# Fitting a minibinder to a strand edge of an ACT domain-containing protein

An exposed strand offers backbone hydrogen bonds, but a partner must make them while also accommodating the side chains nearby. On this target, an ACT domain-containing protein, the strand lies beside a hydrophobic helical surface bordered by charged residues. Every structure and binding effect described here is a computational prediction, not a measurement.

Target: MINIKCKLPDTPGSLIELIKPISANHGNIYGILHHHDKKLNNMIPVDISFEIPLELRESSLENIQKELEKKNIEIEKITLGGKQRQLIVLLTGHVFDTDVVDTIKRLAKKKIKVTELQARFTEISEVSNVKLKLTYPDTINEDKLMNELEIICKEKNLFLIRS

Starting 83-residue minibinder: GSQFDKFIKFLENLVKNGIKFDLYVTFRSEKAAEALVEKFLEATKNNPALLDAFKDSLKDRIEKSSGGDYIVKFKLDIDSKNQ

The two are predicted to dock like this:
Amino acid sequence: MINIKCKLPDTPGSLIELIKPISANHGNIYGILHHHDKKLNNMIPVDISFEIPLELRESSLENIQKELEKKNIEIEKITLGGKQRQLIVLLTGHVFDTDVVDTIKRLAKKKIKVTELQARFTEISEVSNVKLKLTYPDTINEDKLMNELEIICKEKNLFLIRS
Amino acid sequence: GSQFDKFIKFLENLVKNGIKFDLYVTFRSEKAAEALVEKFLEATKNNPALLDAFKDSLKDRIEKSSGGDYIVKFKLDIDSKNQ
């Protein structure tokens, strides 16, 4: 079960603009909570629950998010059913010489969320290592996750160490 | 050092792209931690969005860990519901 929390303007057709991208991207909608009693600044909180076939979930959610952004609908929260797993990895090398935002975005497209970054600097202000805390759904194989990280690190001349 | 400049640019790029997560920077010396904070505050003078993104995390600027390290936290103002 996938849940999206957002806010919609109190105008005709605003709810349809939320529903269309979800339905067009394999979403089977189970329920919509339109919280009129919590209206603030002419915006109404909305919760929408739906399912997507597991094999299509990743690509369909990406398209849904992209289309909602185009419609200026800010997604406040996405909740996915199933367990979230955590992994801690170390990156060594000239990490901040690389485009770290690109690395984060590429992982996010694969549903691997960077939830914490810890950089350790030496006394001469050189980075000794960067630790990443990753959160990902249990439907993702850890070996597949590590392979994705290895590809990125190889492209950016970084060394990956599993903790 | 130049790594501080690159780290500050990384923070600017996080804000520009709307990316939100907990960010911690550790140092062996208080002087190095203070230099980073100064460089960050200098960068905010020309980038109000950078200050707004990290304003809450700066209330206790530099913390000392039990292990003797100095910690600077750069937590984006985010809704914890997505954590």
């Amino acid at each position: 079960m996938i849940n999206i929390k957002c806010k919609l303007p109190d105008t005709p057709g605003s709810l349809i603009e939320l529903i269309k991208p979800i339905s067009a991207n394999h979403g089977n909608i189970y329920g919509i909570l339109h919280h009129h009693d919590k209206k603030l600044n002419n915006m109404i909180p909305v919760d929408i629950s739906f399912e997507i076939p597991l094999e299509l979930r990743e690509s369909s959610l990406e398209n849904i998010q992209k289309e909602l952004e185009k419609k200026n609908i800010e997604i406040e929260k996405i909740t996915l059913g199933g367990k979230q797993r955590q992994l801690i990895v170390l990156l060594t090398g000239h990490v901040f010489d690389t485009d770290v935002v690109d690395t984060i975005k590429r992982l996010a497209k694969k549903k691997i969320k960077v939830t914490e970054l810890q950089a350790r600097f030496t006394e001469i202000s050189e980075v000794s290592n960067v630790k990443l805390k990753l959160t990902y759904p249990d439907t993702i194989n850890e070996d597949k996750l590590m392979n994705e990280l290895e590809i990125i690190c190889k492209e950016k001349n970084l060394f990956l160490i599993r903790s | 050092g130049s790594q501080f400049d690159k780290f500050i640019k990384f923070l600017e790029n996080l804000v520009k792209n709307g990316i939100k997560f907990d960010l911690y920077v550790t140092f062996r010396s208080e002087k190095a931690a203070e230099a980073l904070v100064e460089k960050f505050l200098e960068a905010t003078k020309n980038n109000p969005a950078l200050l707004d993104a990290f304003k809450d995390s700066l209330k206790d600027r530099i913390e000392k860990s039990s292990g003797g390290d100095y910690i600077v936290k750069f937590k984006l103002d985010i809704d914890s519901k997505n954590q």

The binder's first helix lies across target Phe96, Val100, Val101, Ile104 and Phe121. A loop then leads into its first strand, and together they pair with the target backbone from Thr115 to Phe121. Each variant is made from the incumbent, the best design so far.

## The first helix and the charged rim

The first variant is F7Q/F10I. Binder Phe7 rests against target Phe96 and Phe121, while Phe10 reaches target Phe96, Val100, Val101, Ile104 and Leu117. Carrying F7Q/F10I, the binder is predicted to attach less firmly, so the starting design stays. Gln7 keeps only Phe121, Ile10 keeps only Phe96, and the pose shifts, costing binder Lys6 and Ile19 some contact too. Reduced hydrophobic burial is the likely cause, though the two mutations cannot be separated.

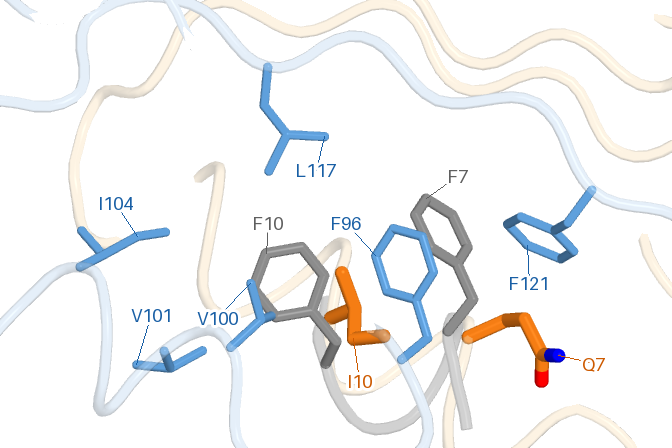
F7Q/F10I with target Phe96, Val100, Val101, Ile104, Leu117 and Phe121, showing old side chains in gray, new ones in orange and target residues in blue. The close-ups each come from a single predicted structure, whose polar contacts are dashed; the text goes by what most predictions agree on, which may be fewer bonds.

D69Y/K81E replaces Asp69 in the binder's third strand, which forms a salt bridge with target Arg120, and Lys81 in its fourth helix, which touches target Lys77. Engineered into the incumbent, the pair preserves predicted binding and is not adopted. Tyr69 only grazes Arg120, Glu81 has no lasting partner, and binder Ser29 now meets target Glu123. The salt bridge may be worth little, or the other changes may offset its loss.

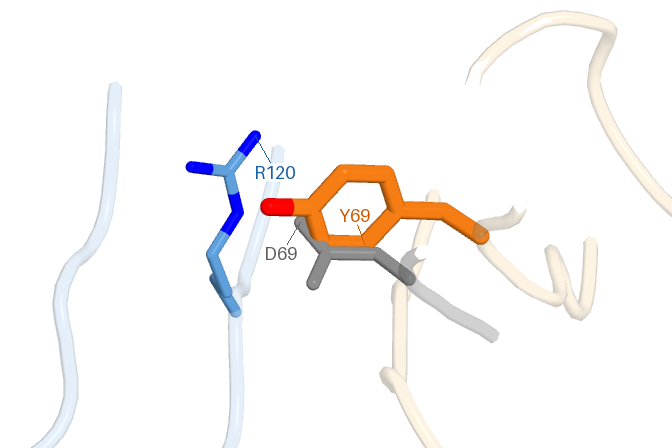
D69Y beside target Arg120.

K6R alters a first-helix lysine that leans on target Phe96 and forms a salt bridge with Asp97. Computed binding stays put, and Lys6 remains. Arginine makes the same contacts, as might be expected from another long, positively charged side chain.

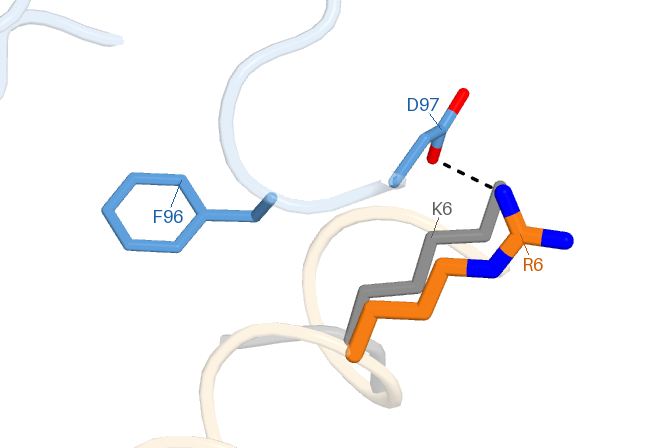
K6R with target Phe96 and Asp97.

N13D lies further along the helix, where binder Asn13 just brushes target Val101. The modelled interaction is essentially unaffected, and the mutation is left out. Asp13 sits near the like charge of target Asp99, but solvent may screen the repulsion.

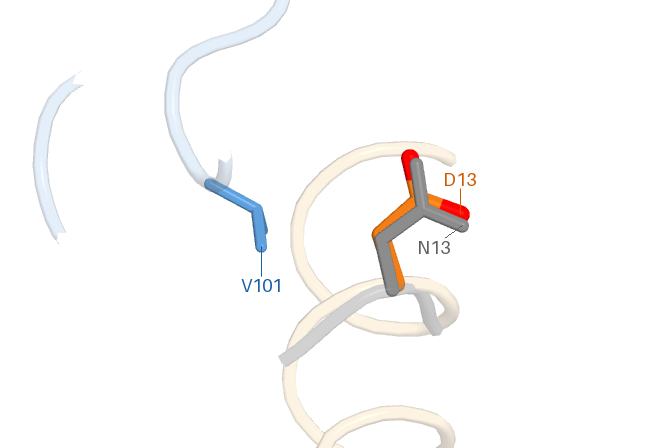
N13D near target Val101.

## The paired strand and its flanks

D22P changes the loop residue just before the binder's first strand. Asp22 makes backbone hydrogen bonds with target Thr115 and Leu117, and its carboxylate lies close to target Glu116. Predicted affinity after D22P: improved, making this variant the incumbent. Pro22, which has no amide hydrogen, loses the Thr115 bond but keeps the one to Leu117. Removing the charge repulsion and stiffening the entry to the strand plausibly outweigh that loss.

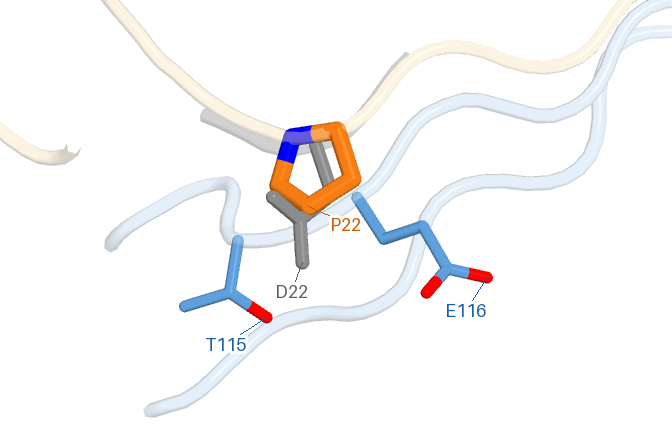
D22P with target Thr115 and Glu116.

Y24T removes a ring from the binder strand. Tyr24 lies over target Glu116 and Gln118 while its backbone bonds to Leu117 and Ala119. With threonine here, the binder is expected to attach about as firmly, and Tyr24 stays. Thr24 gives up the side-chain contacts but retains the pairing, suggesting that the backbone matters more than the ring.

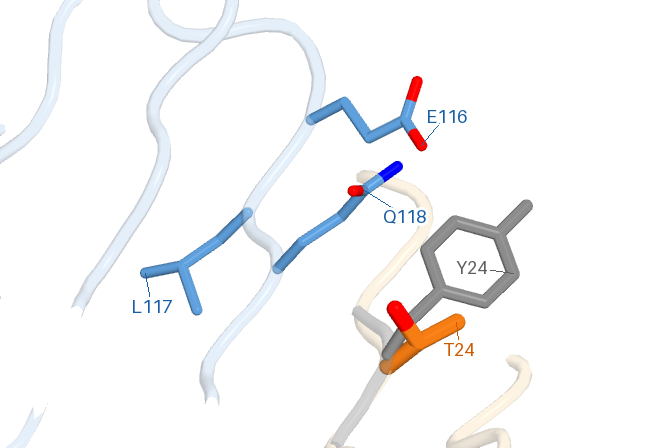
Y24T with target Glu116, Leu117 and Gln118.

A32Y enlarges an alanine in the binder's second helix that touches target Glu123. Introduced into the incumbent, it leaves predicted binding about level and is not kept. Tyr32 also touches Glu123, while binder Ser29 loses its hydrogen bond to that residue. The extra bulk finds no new partner.

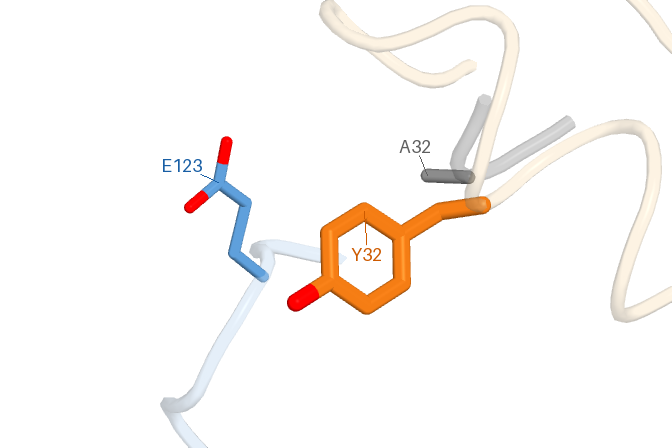
A32Y beside target Glu123.

N13M returns to binder Asn13 and its glancing contact with target Val101. Binding holds steady in the prediction, so the incumbent stands. Met13 engages Val101 no more closely. With aspartate and methionine both tolerated, this position appears peripheral.

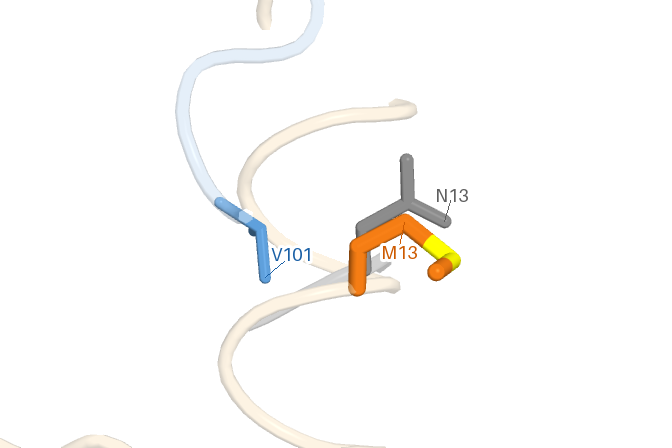
N13M near target Val101.

L23F/Y24P changes neighbours in the binder strand. Leu23 sits against target Leu117, and Tyr24 covers target Glu116 and Gln118 while pairing with Leu117 and Ala119. The predicted interaction suffers greatly, and the variant is dropped. Phe23 still meets Leu117, and Pro24 keeps the Gln118 contact and the Ala119 bond, but both Pro24 and binder Pro22 lack backbone bonds to Leu117. Proline's missing amide hydrogen probably disrupts pairing here, where threonine does not, although the bulk of Phe23 may contribute.

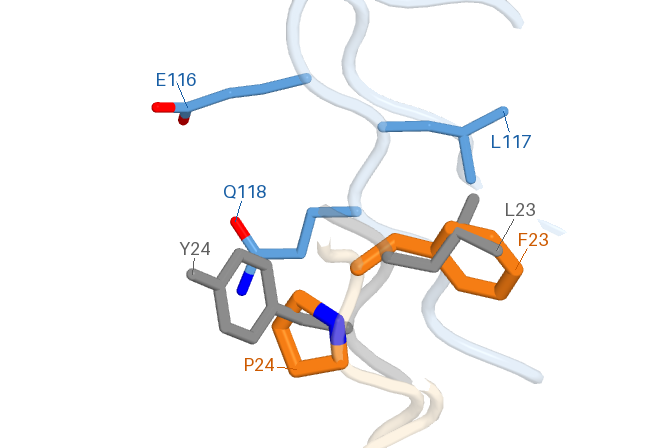
L23F/Y24P with target Glu116, Leu117 and Gln118.

## Where helix and strand meet the hydrophobic patch

F10W/T26D alters both binder elements. Phe10 nestles among target Phe96, Val100, Val101, Ile104 and Leu117, while Thr26 pairs with the backbone of target Ala119 and Phe121. Computed affinity after F10W/T26D: sharply reduced, so neither is retained. Trp10 bonds to the backbone of target Thr98 but loses Val101 and Ile104. Asp26 gains a hydrogen bond to target Gln118 and loses the one to Phe121. Binder Leu14 now reaches target Val100, and binder Ala32 leaves Glu123. An ill-fitting larger ring, aspartate's low strand propensity, or both could be responsible.

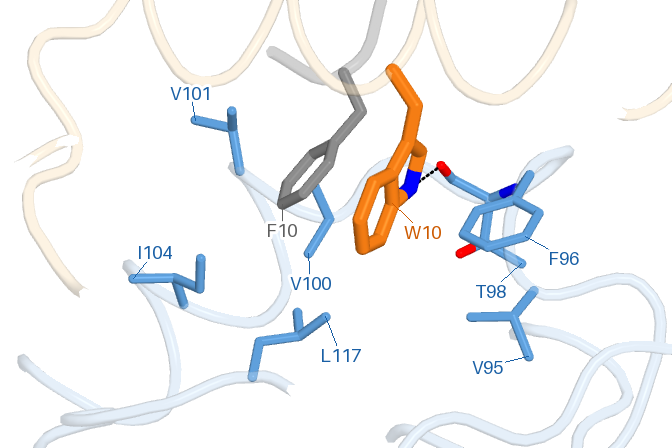
F10W among target Val95, Phe96, Thr98, Val100, Val101, Ile104 and Leu117.

L23V shortens the binder side chain resting on target Leu117. Carrying L23V, the binder is predicted to attach more firmly, and D22P/L23V becomes the incumbent. Val23 still touches Leu117, and binder Pro22 gains contact with target Glu116. Meanwhile, binder Thr26 loses its backbone bond to target Phe121, and binder Ser29 and Ala32 part from Glu123. These contacts do not readily explain the gain; valine's β-branching may favor the strand conformation.

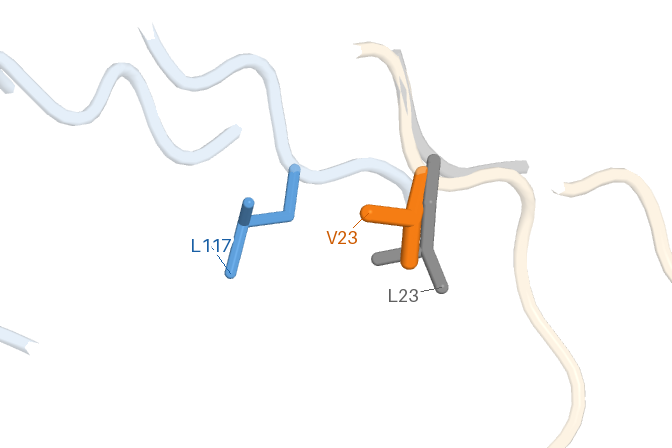
L23V beside target Leu117, with the old binder laid onto the new pose.

## The outer edges

K20T changes a binder loop lysine that skims target Leu15, Ile32 and His34. Built into the incumbent, it preserves modelled binding and is set aside. Thr20 makes no persistent contact, and binder Phe10 slips away from target Ile104. The lysine's faint contacts seem dispensable.

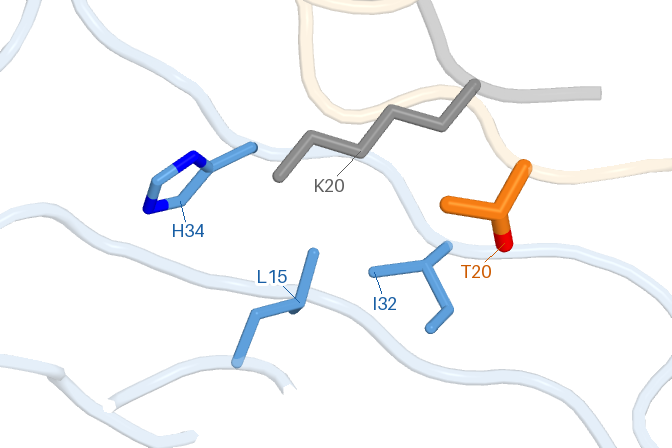
K20T with target Leu15, Ile32 and His34.

N82L sits in the binder's fourth helix, where Asn82 scarcely reaches target His34 and His36. Predicted binding stays where it is, as does the incumbent. Leu82 finds no stable partner, so it probably buries little target surface.

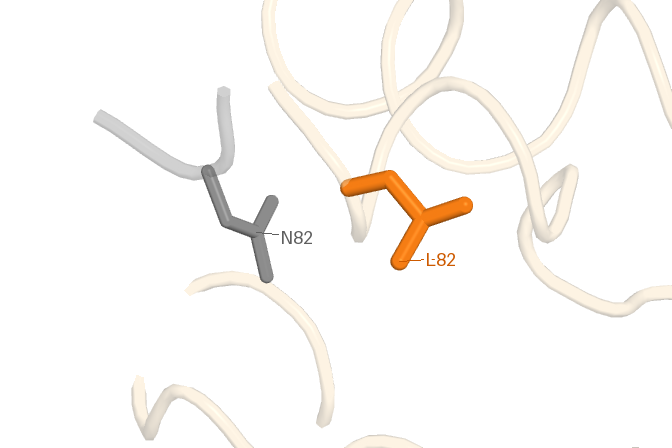
N82L with the old binder laid onto the new pose and no target residue close enough to draw.

## The loop and first strand

V23I adds a carbon to binder Val23, which contacts target Leu117. The computed interaction is about the same, and valine is kept. Ile23 maintains that contact, while binder Leu14 picks up target Val101. Isoleucine matches leucine in size yet performs like valine, supporting the inference that β-branching suits this position.

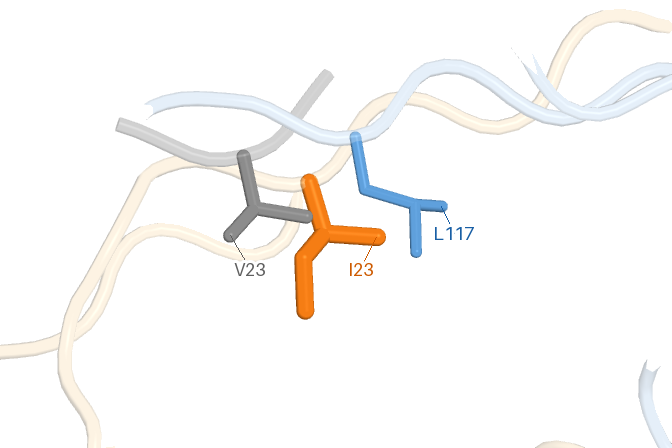
V23I beside target Leu117.

F21V/T26I changes the binder's loop and strand together. Phe21 touches target Ile104 and the stretch from Val114 to Leu117, while Thr26 now bonds to the backbone of target Ala119 and lies against Arg120. Expected affinity after F21V/T26I: improved, and both join the incumbent. Val21 retains Ile104, Val114 and Glu116, and Ile26 adds target Gln118 to the threonine's partners. Binder Ile19 gains target Lys105, while binder Pro22 loses Glu116. A smaller residue may let the loop settle, and isoleucine may cover the aliphatic stems of Gln118 and Arg120, but neither mutation is tested alone.

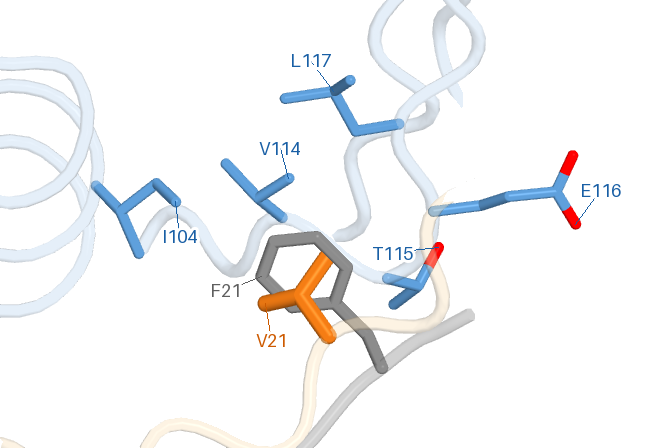
F21V with target Ile104, Val114, Thr115, Glu116 and Leu117.

## The helix face over target Phe96

F10D puts a carboxylate where binder Phe10 meets target Phe96, Val100, Val101, Ile104 and Leu117. With F10D, the binder is predicted to hold less firmly, so phenylalanine stays. Asp10 retains only Phe96 and Val100 and lies near target Asp99. Binder Leu14 and Ile19 gain Val101 and Ile104, respectively, apparently too little to offset the lost ring and a charge in hydrophobic surroundings.

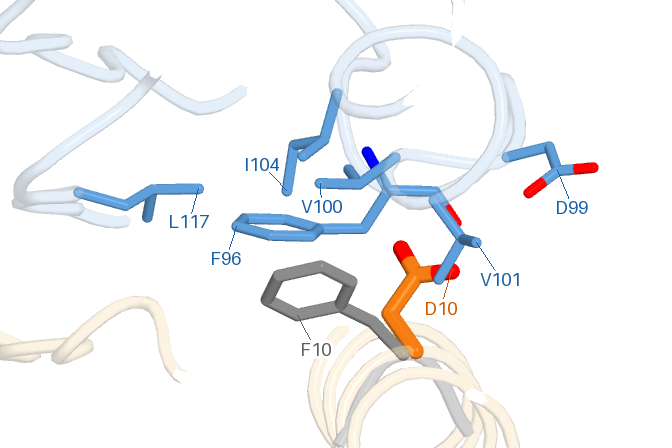
F10D among target Phe96, Asp99, Val100, Val101, Ile104 and Leu117.

K6S trims binder Lys6, which contacts target Phe96 and pairs its charge with Asp97. Placed in the incumbent, the mutation preserves predicted binding and is not adopted. Ser6 still touches Phe96 and hydrogen-bonds to Asp97, which may be an adequate substitute for the salt bridge.

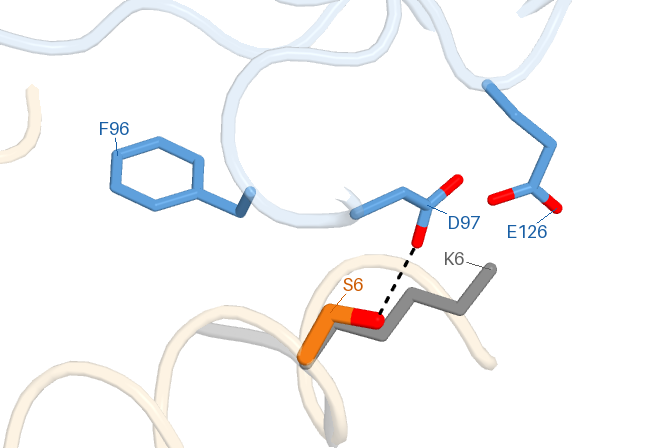
K6S with target Phe96, Asp97 and Glu126.

## The interface as a whole

The best design carries F21V/D22P/L23V/T26I. It is predicted to bind far better than the start, and its interface is modelled with confidence.

Final sequence: GSQFDKFIKFLENLVKNGIKVPVYVIFRSEKAAEALVEKFLEATKNNPALLDAFKDSLKDRIEKSSGGDYIVKFKLDIDSKNQ

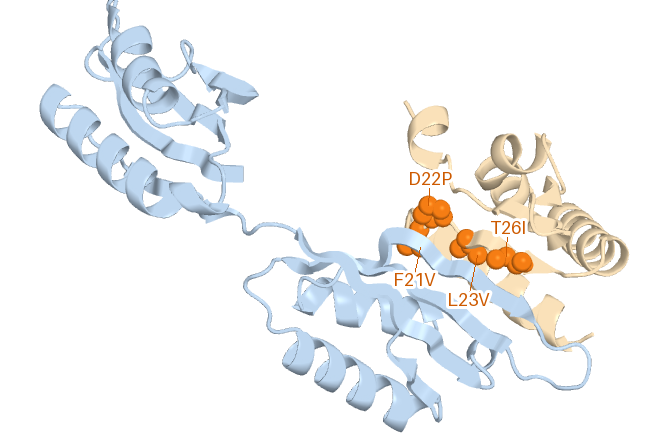
The final complex, with the target in pale blue, the binder in pale orange and side chains that differ from the start as orange spheres.

The predictions favor a binder that combines a hydrophobic helix face with intact strand pairing. Binder Phe10 covers the patch between target Phe96 and Leu117, Phe7 spans target Phe96 and Phe121, and binder Phe4, Val25 and Phe27 also surround Phe121. Every variant replacing Phe10 fares worse, although only aspartate is tested alone.

Along the binder's loop and strand, the predictions favor proline over aspartate at 22, a β-branched hydrophobic residue at 23, and valine at 21 together with isoleucine at 26. Position 24 accepts tyrosine or threonine, both of which keep the backbone paired with target Leu117 and Ala119. Binder positions 6, 13, 20, 32 and 82, and 69 with 81, tolerate the replacements tried without a predicted gain.

The clearest thing to avoid is a negative charge in place of binder Phe10. On the evidence of paired mutations, the predictions also disfavor removing the rings at 7 and 10, combining tryptophan at 10 with aspartate at 26, and combining phenylalanine at 23 with proline at 24, where the backbone needs to donate a hydrogen bond.